Client: The target is a DUF2188 domain-containing protein from Actinomycetes, possibly just one domain of it: MAKGDVSTYNDDGVWKSKVEGSSRAAHAGGTKAEQQAVGKKMAQERGVEHTIRKLDGTVGEKNSYGNDPNPPRG

The starting minibinder is: MSEAEIEREFTRIVEEGFERFDGDKKAVYAWAKREVAERLGMSEEEFRRYEDLFEDVVARVLREWRRRRARS

Backbone model:
């Protein structure tokens, strides 16, 4: 996991998304799917990887947005 | 089984897990996954289709468990 990448994970029953290297989650709440969508949007806007972790802490899915020659405009 | 029926069965099993392992999320997760396979006859492939739902159930029941403990 590179510093600046986004992760979506479960912290003590709460789904969260954070920028790696930050001590605080940027977003929290909802179902896994809802928070995963939030984390995806964060990663797309930043042009970085998005890691989605299973409840046991292992990586469930990883998606890269960092080499997109046409960065998202909305 | 419908997704709603699966969610109810997951919830029942996960609630038993929290009673059994006294809030230990890792122990509950591992135990309940095995019980789902045995009690519901769910294959590993079938479980993968419902794994996100299972994780949301564990997370929800954990939050409810913590709330009950805070009140008592």
């Amino acid at each position: 996991m590179a510093k600046g990448d986004v992760s979506t994970y479960n912290d003590d029953g709460v789904w969260k998304s954070k920028v790696e290297g930050s001590s605080r989650a940027a977003h929290a709440g909802g179902t896994k799917a809802e928070q995963q969508a939030v984390g995806k949007k964060m990663a797309q806007e930043r042009g970085v990887e998005h890691t989605i972790r299973k409840l046991d802490g292992t990586v469930g899915e990883k998606n890269s947005y960092g080499n997109d020659p046409n960065p998202p405009r909305g | 089984m419908s997704e709603a029926e699966i969610e109810r069965e997951f919830t029942r099993i996960v609630e038993e897990g929290f009673e059994r392992f006294d809030g230990d999320k890792k122990a509950v997760y591992a135990w309940a996954k095995r019980e789902v396979a045995e009690r519901l006859g769910m294959s590993e492939e079938e479980f993968r289709r419902y794994e996100d739902l299972f994780e949301d159930v564990v997370a929800r029941v954990l939050r409810e468990w913590r709330r009950r403990r805070a009140r008592s």

Consultant: All the structures and binding effects discussed here come from prediction rather than measurement.

Client: What does K25A do in the binder's second helix?

Consultant: Predicted binding is essentially unchanged. K25 rests against the target's L55, whereas alanine only grazes it, so that contact appears to contribute little. The starting design remains the template, the best design so far and the one each variant is built on and compared with.

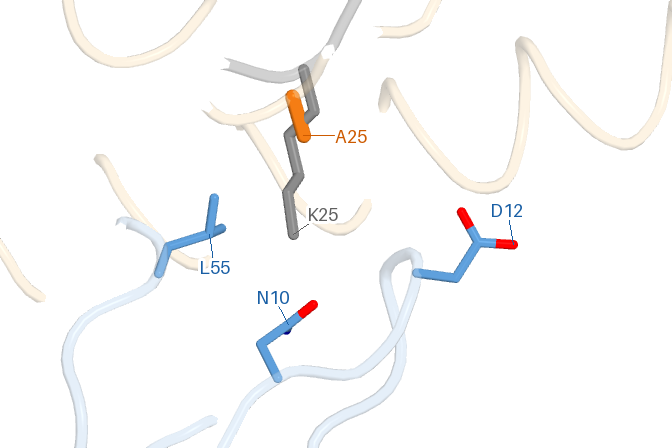
K25A near target N10, D12 and L55, with the old side chain in gray, the new one in orange and target residues in blue. Dashes in these pictures mark polar contacts in a single prediction; the discussion ignores those that don't recur across predictions.

Client: What about R63K, in the third helix?

Consultant: The modelled interaction gets weaker. R63 lies against target G13 and hydrogen-bonds to its backbone. Lysine keeps the charge and the packing but loses the bond, and binder K25 also slips off target L55. Arginine's longer reach and extra hydrogen-bond donors probably suit this loop better, so R63 stays.

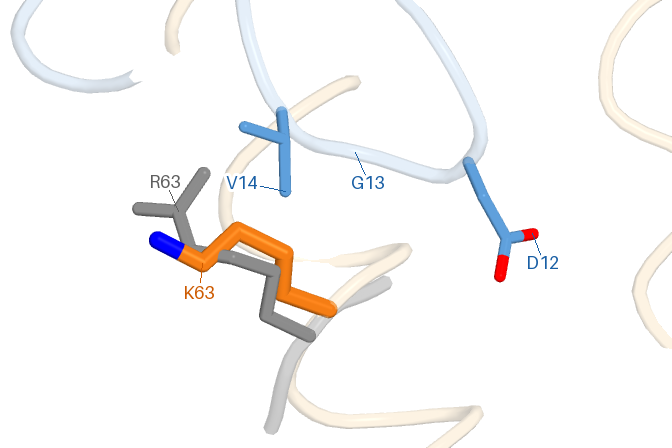
R63K with target D12, G13 and V14.

Client: And A59V, one turn earlier in that helix?

Consultant: It is predicted to diminish binding. A59 sits against target G13, while valine touches target L55 instead. Around it, binder K25, L62 and R63 lose their packing on target L55, D12 and G13, respectively. Glycine has no side chain and lets a helix come very close, an approach that branched valine may obstruct. The template keeps alanine.

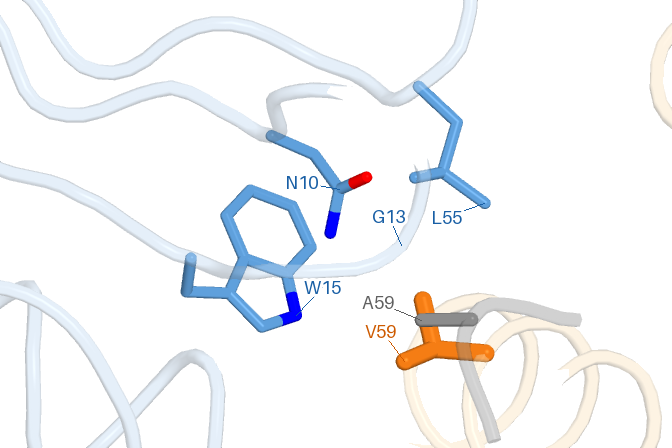
A59V with target N10, G13, W15 and L55.

Client: How does E55S fare?

Consultant: The modelled interaction weakens, and the variant has no reliably predicted binding arrangement. In the template, binder E55 packs against target W15, K54 and L55, forms a salt bridge with K32 and hydrogen-bonds to the backbone of L55. Serine is short and uncharged, so it is unlikely to cover all those roles, though the uncertain structure cannot tell us which matters most. E55 is retained.

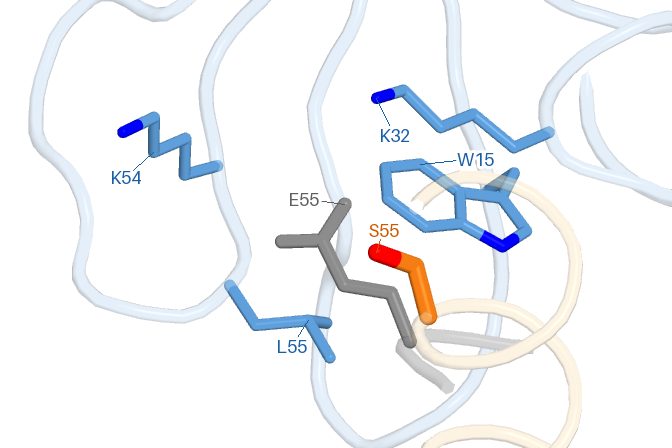
E55S with target W15, K32, K54 and L55.

Client: What happens with K25Q?

Consultant: This mutation is predicted to boost binding. Glutamine still packs against target L55, as lysine does, and adds hydrogen bonds to target N10 and the backbone of G13. Its amide can both donate and accept hydrogen bonds, which plausibly makes better use of this polar patch than either lysine or alanine. The K25Q variant becomes the template.

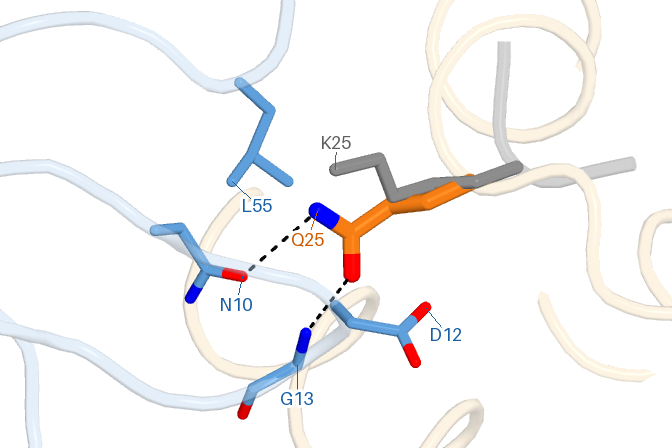
K25Q with target N10, D12, G13 and L55.

Client: With Q25 in place, what does R63K do?

Consultant: Again the modelled interaction gets weaker. Lysine touches target G13 without arginine's bond to its backbone, and binder Q25 loses its packing on target L55. Seeing the same pattern in both backgrounds suggests that positive charge alone is not enough here. The template keeps R63.

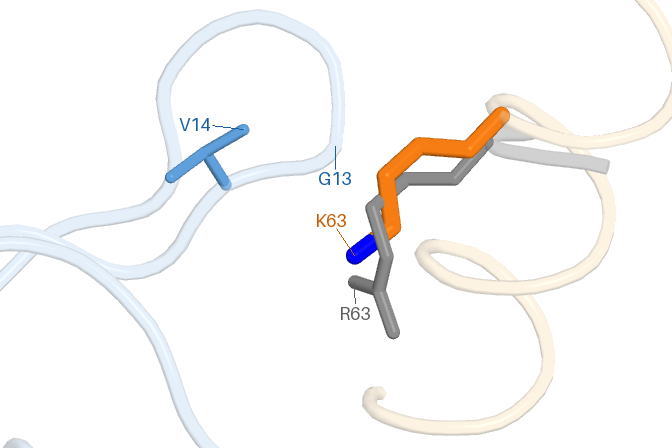
R63K with target G13 and V14.

Client: What about R66D, farther along the third helix?

Consultant: Reversing that charge is predicted to diminish binding. R66 packs against target D12 and forms a salt bridge with it, whereas aspartate puts two negative charges close together, a likely source of repulsion. Binder Q25 also trades its N10 bond and L55 packing for a bond to the target's L55 backbone, and binder Y29 leaves target D56. The mutation is not carried forward.

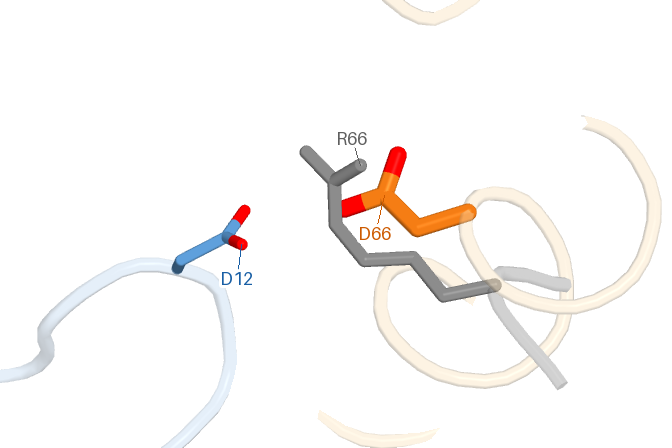
R66D with target D12.

Client: And V14A, in the binder's first helix?

Consultant: The modelled interaction gets stronger. Neither valine nor alanine makes a lasting contact with the target, and the only change noted elsewhere is that binder D56 stops packing against target K32. The contacts therefore do not explain the gain. Alanine favors helices and might subtly alter the binder's fold, but that is conjecture. The template now carries V14A/K25Q.

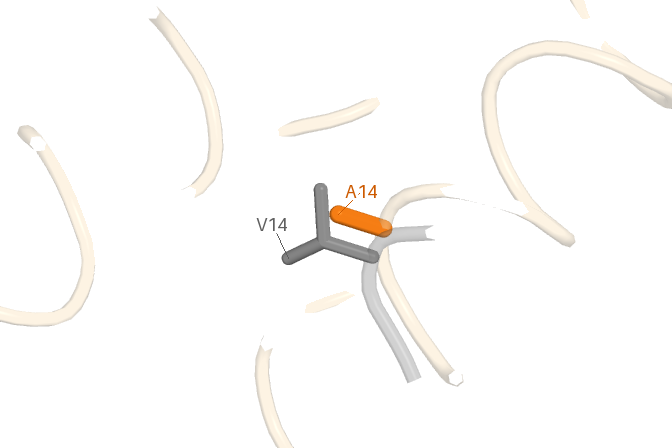
V14A in the binder, with no target residue near enough to be drawn.

Client: What does E38R do in the second helix?

Consultant: It leaves predicted binding about where it is. Neither side chain engages the target consistently, which probably explains why a charge reversal is tolerated here. The template is unchanged.

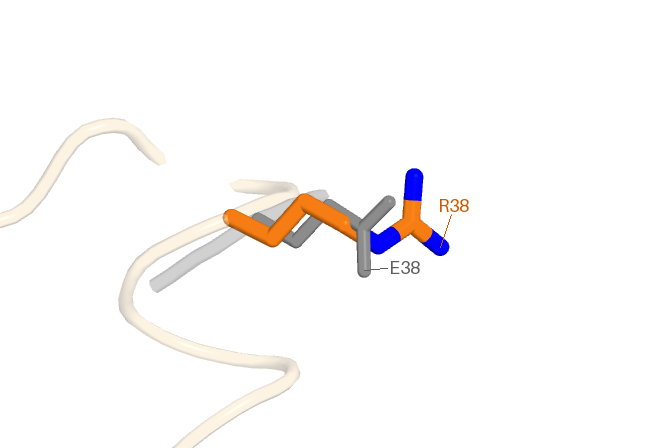
E38R in the binder, with no target residue within drawing range.

Client: How about A59L?

Consultant: The modelled interaction gets much weaker. Leucine packs against target W15 and L55 in place of alanine's contact with G13. Meanwhile, binder E55 loses its packing on W15, binder D56 loses its hydrogen bond to W15, and Q25 comes off L55. A new bond from binder R66 to the target's D12 backbone does not compensate. As with valine, the larger side chain seems to make its contacts at its neighbors' expense, so A59 stays.

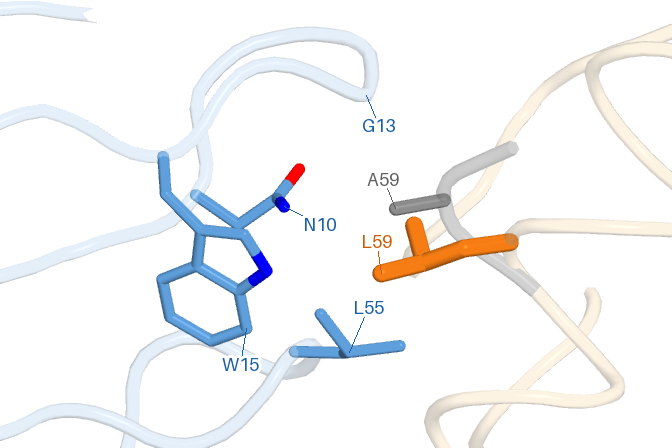
A59L with target N10, G13, W15 and L55.

Client: What is the result for R63M?

Consultant: Methionine is predicted to diminish binding. It packs against target G13 and V14, and binder D56 regains its packing on target K32, but the side-chain hydrogen bond to the G13 backbone is gone. Lysine loses that same bond, which points to it as arginine's particular contribution. R63 remains in the template.

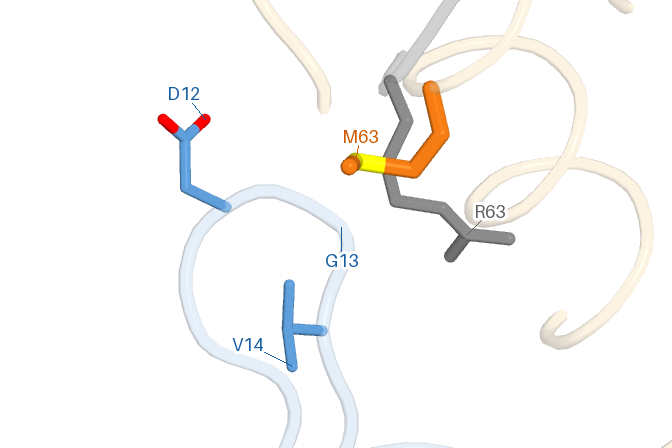
R63M with target D12, G13 and V14.

Client: And E51Y, near the start of the third helix?

Consultant: Predicted binding diminishes sharply. E51 forms a salt bridge with target K54, while tyrosine only packs against that lysine. The mutation removes a negative charge and introduces a bulky ring beside a positive residue, and either change could contribute to the loss. The template keeps E51.

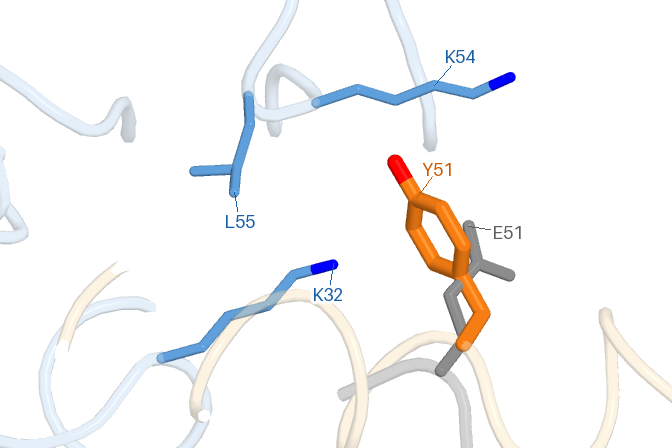
E51Y with target K32, K54 and L55.

Client: What does L62N do?

Consultant: It strengthens the modelled interaction. In the template, L62 simply leans against target D12. Asparagine hydrogen-bonds to D12 and packs against target G13. An amide can pair with a carboxylate in a way that leucine's hydrocarbon cannot, so it is probably the better match for this polar loop. The template becomes V14A/K25Q/L62N.

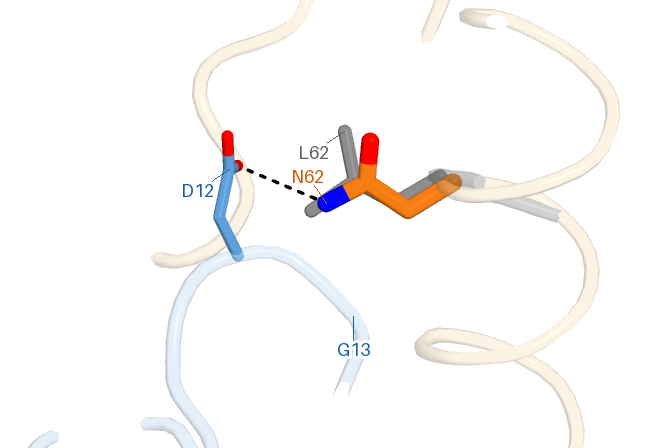
L62N with target D12 and G13.

Client: How does V58I compare?

Consultant: The modelled interaction holds about steady. Both valine and isoleucine pack against target L55, and binder D56 picks up packing on target K32. This hydrophobic spot seems to accommodate the extra carbon without benefiting from it, so the template retains valine.

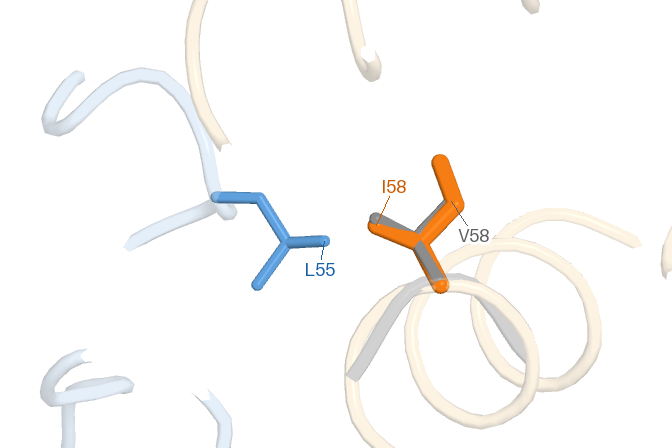
V58I with target L55.

Client: What about E51K?

Consultant: It is predicted to diminish binding greatly, and how this variant would sit on the target is uncertain. Lysine replaces the acidic partner of target K54 with another positive charge. Repulsion is a reasonable explanation, though there are no dependable contacts to confirm it. E51 stays.

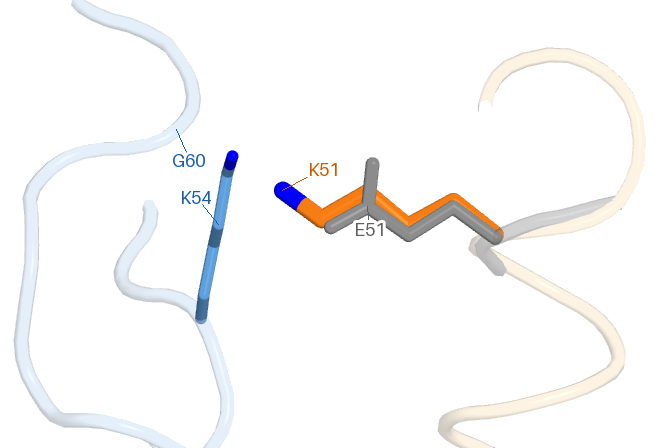
E51K, with the variant laid onto the earlier design's pose, alongside target K54 and G60.

Client: And E51D at the same position?

Consultant: Predicted binding barely changes. The shorter aspartate loses the salt bridge to target K54 and makes no persistent target contact, while binder K33 comes near the like charge of K54. The direct bridge thus appears dispensable. Taken with tyrosine and lysine, this suggests that what counts is a negative charge nearby, or the absence of a bulky or positive side chain. With no gain, the template keeps glutamate.

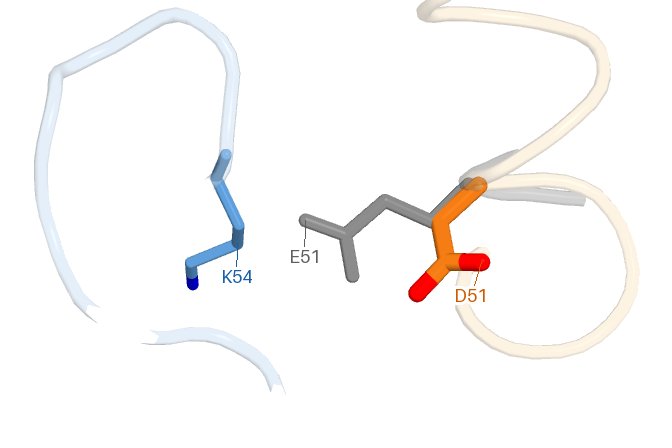
E51D with target K54.

Client: What happens with R66G?

Consultant: The modelled interaction gets weaker. Glycine gives up both the packing and the salt bridge with target D12, and binder E55 loses its packing on target K54. Glycine may also loosen the helix. Since aspartate and glycine both fare worse, the pairing of arginine with D12 is likely useful in itself, and R66 stays.

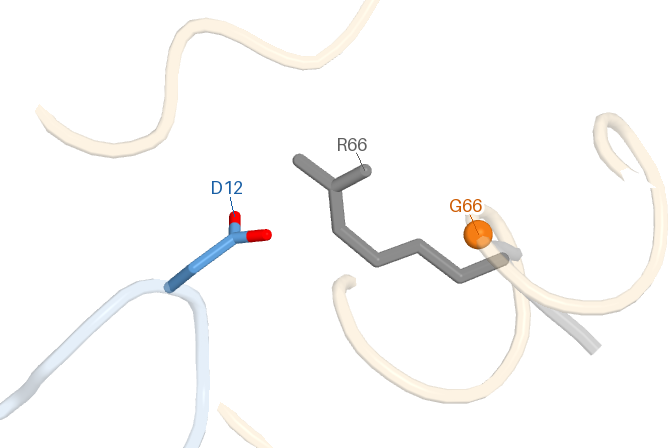
R66G with target D12.

Client: Which design comes out best overall?

Consultant: The V14A/K25Q/L62N variant. Its modelled interaction is much stronger than the starting design's, and its interface is predicted with confidence, although whether it really binds is unknown. Its sequence is: MSEAEIEREFTRIAEEGFERFDGDQKAVYAWAKREVAERLGMSEEEFRRYEDLFEDVVARVNREWRRRRARS

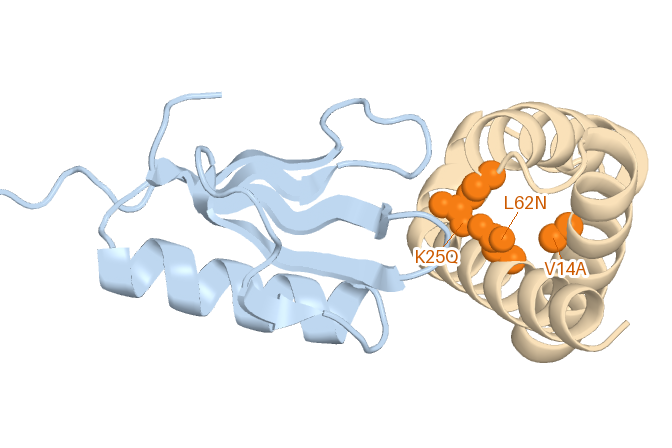
The whole final complex, with the target in pale blue, the binder in pale orange and the side chains that differ from the start as orange spheres.

Client: What does this target want from a binder?

Consultant: The predictions favor a third helix that lies close to the target's D12–G13 loop and meets it with polar side chains. That means asparagine at binder position 62 to hydrogen-bond to D12, arginine at 63 to reach the G13 backbone, and arginine at 66 to pair with D12. Position 59 does best with a small alanine against G13. From the second helix, glutamine at 25 adds bonds to target N10 and G13.

Near the target's K32 and K54, the predictions favor acidic residues. Binder E55 links K32, W15, K54 and L55, and position 51 accepts glutamate or aspartate. Binder D52 forms a salt bridge with K32, and binder D56 hydrogen-bonds to W15 and the K32 backbone, though neither is varied here.

Target L55 provides a hydrophobic contact for valine or isoleucine at binder position 58 and for binder Y29. That tyrosine and binder K26, both also untested, touch target D56. Away from the interface, alanine is favored at binder position 14 for reasons the contacts do not reveal.

The predictions argue most strongly against leucine at binder position 59 and tyrosine or lysine at 51. They also disfavor valine at 59, serine at 55, lysine or methionine at 63, and aspartate or glycine at 66. On this target, extra packing seems a poor trade when it costs a well-placed charge or hydrogen bond.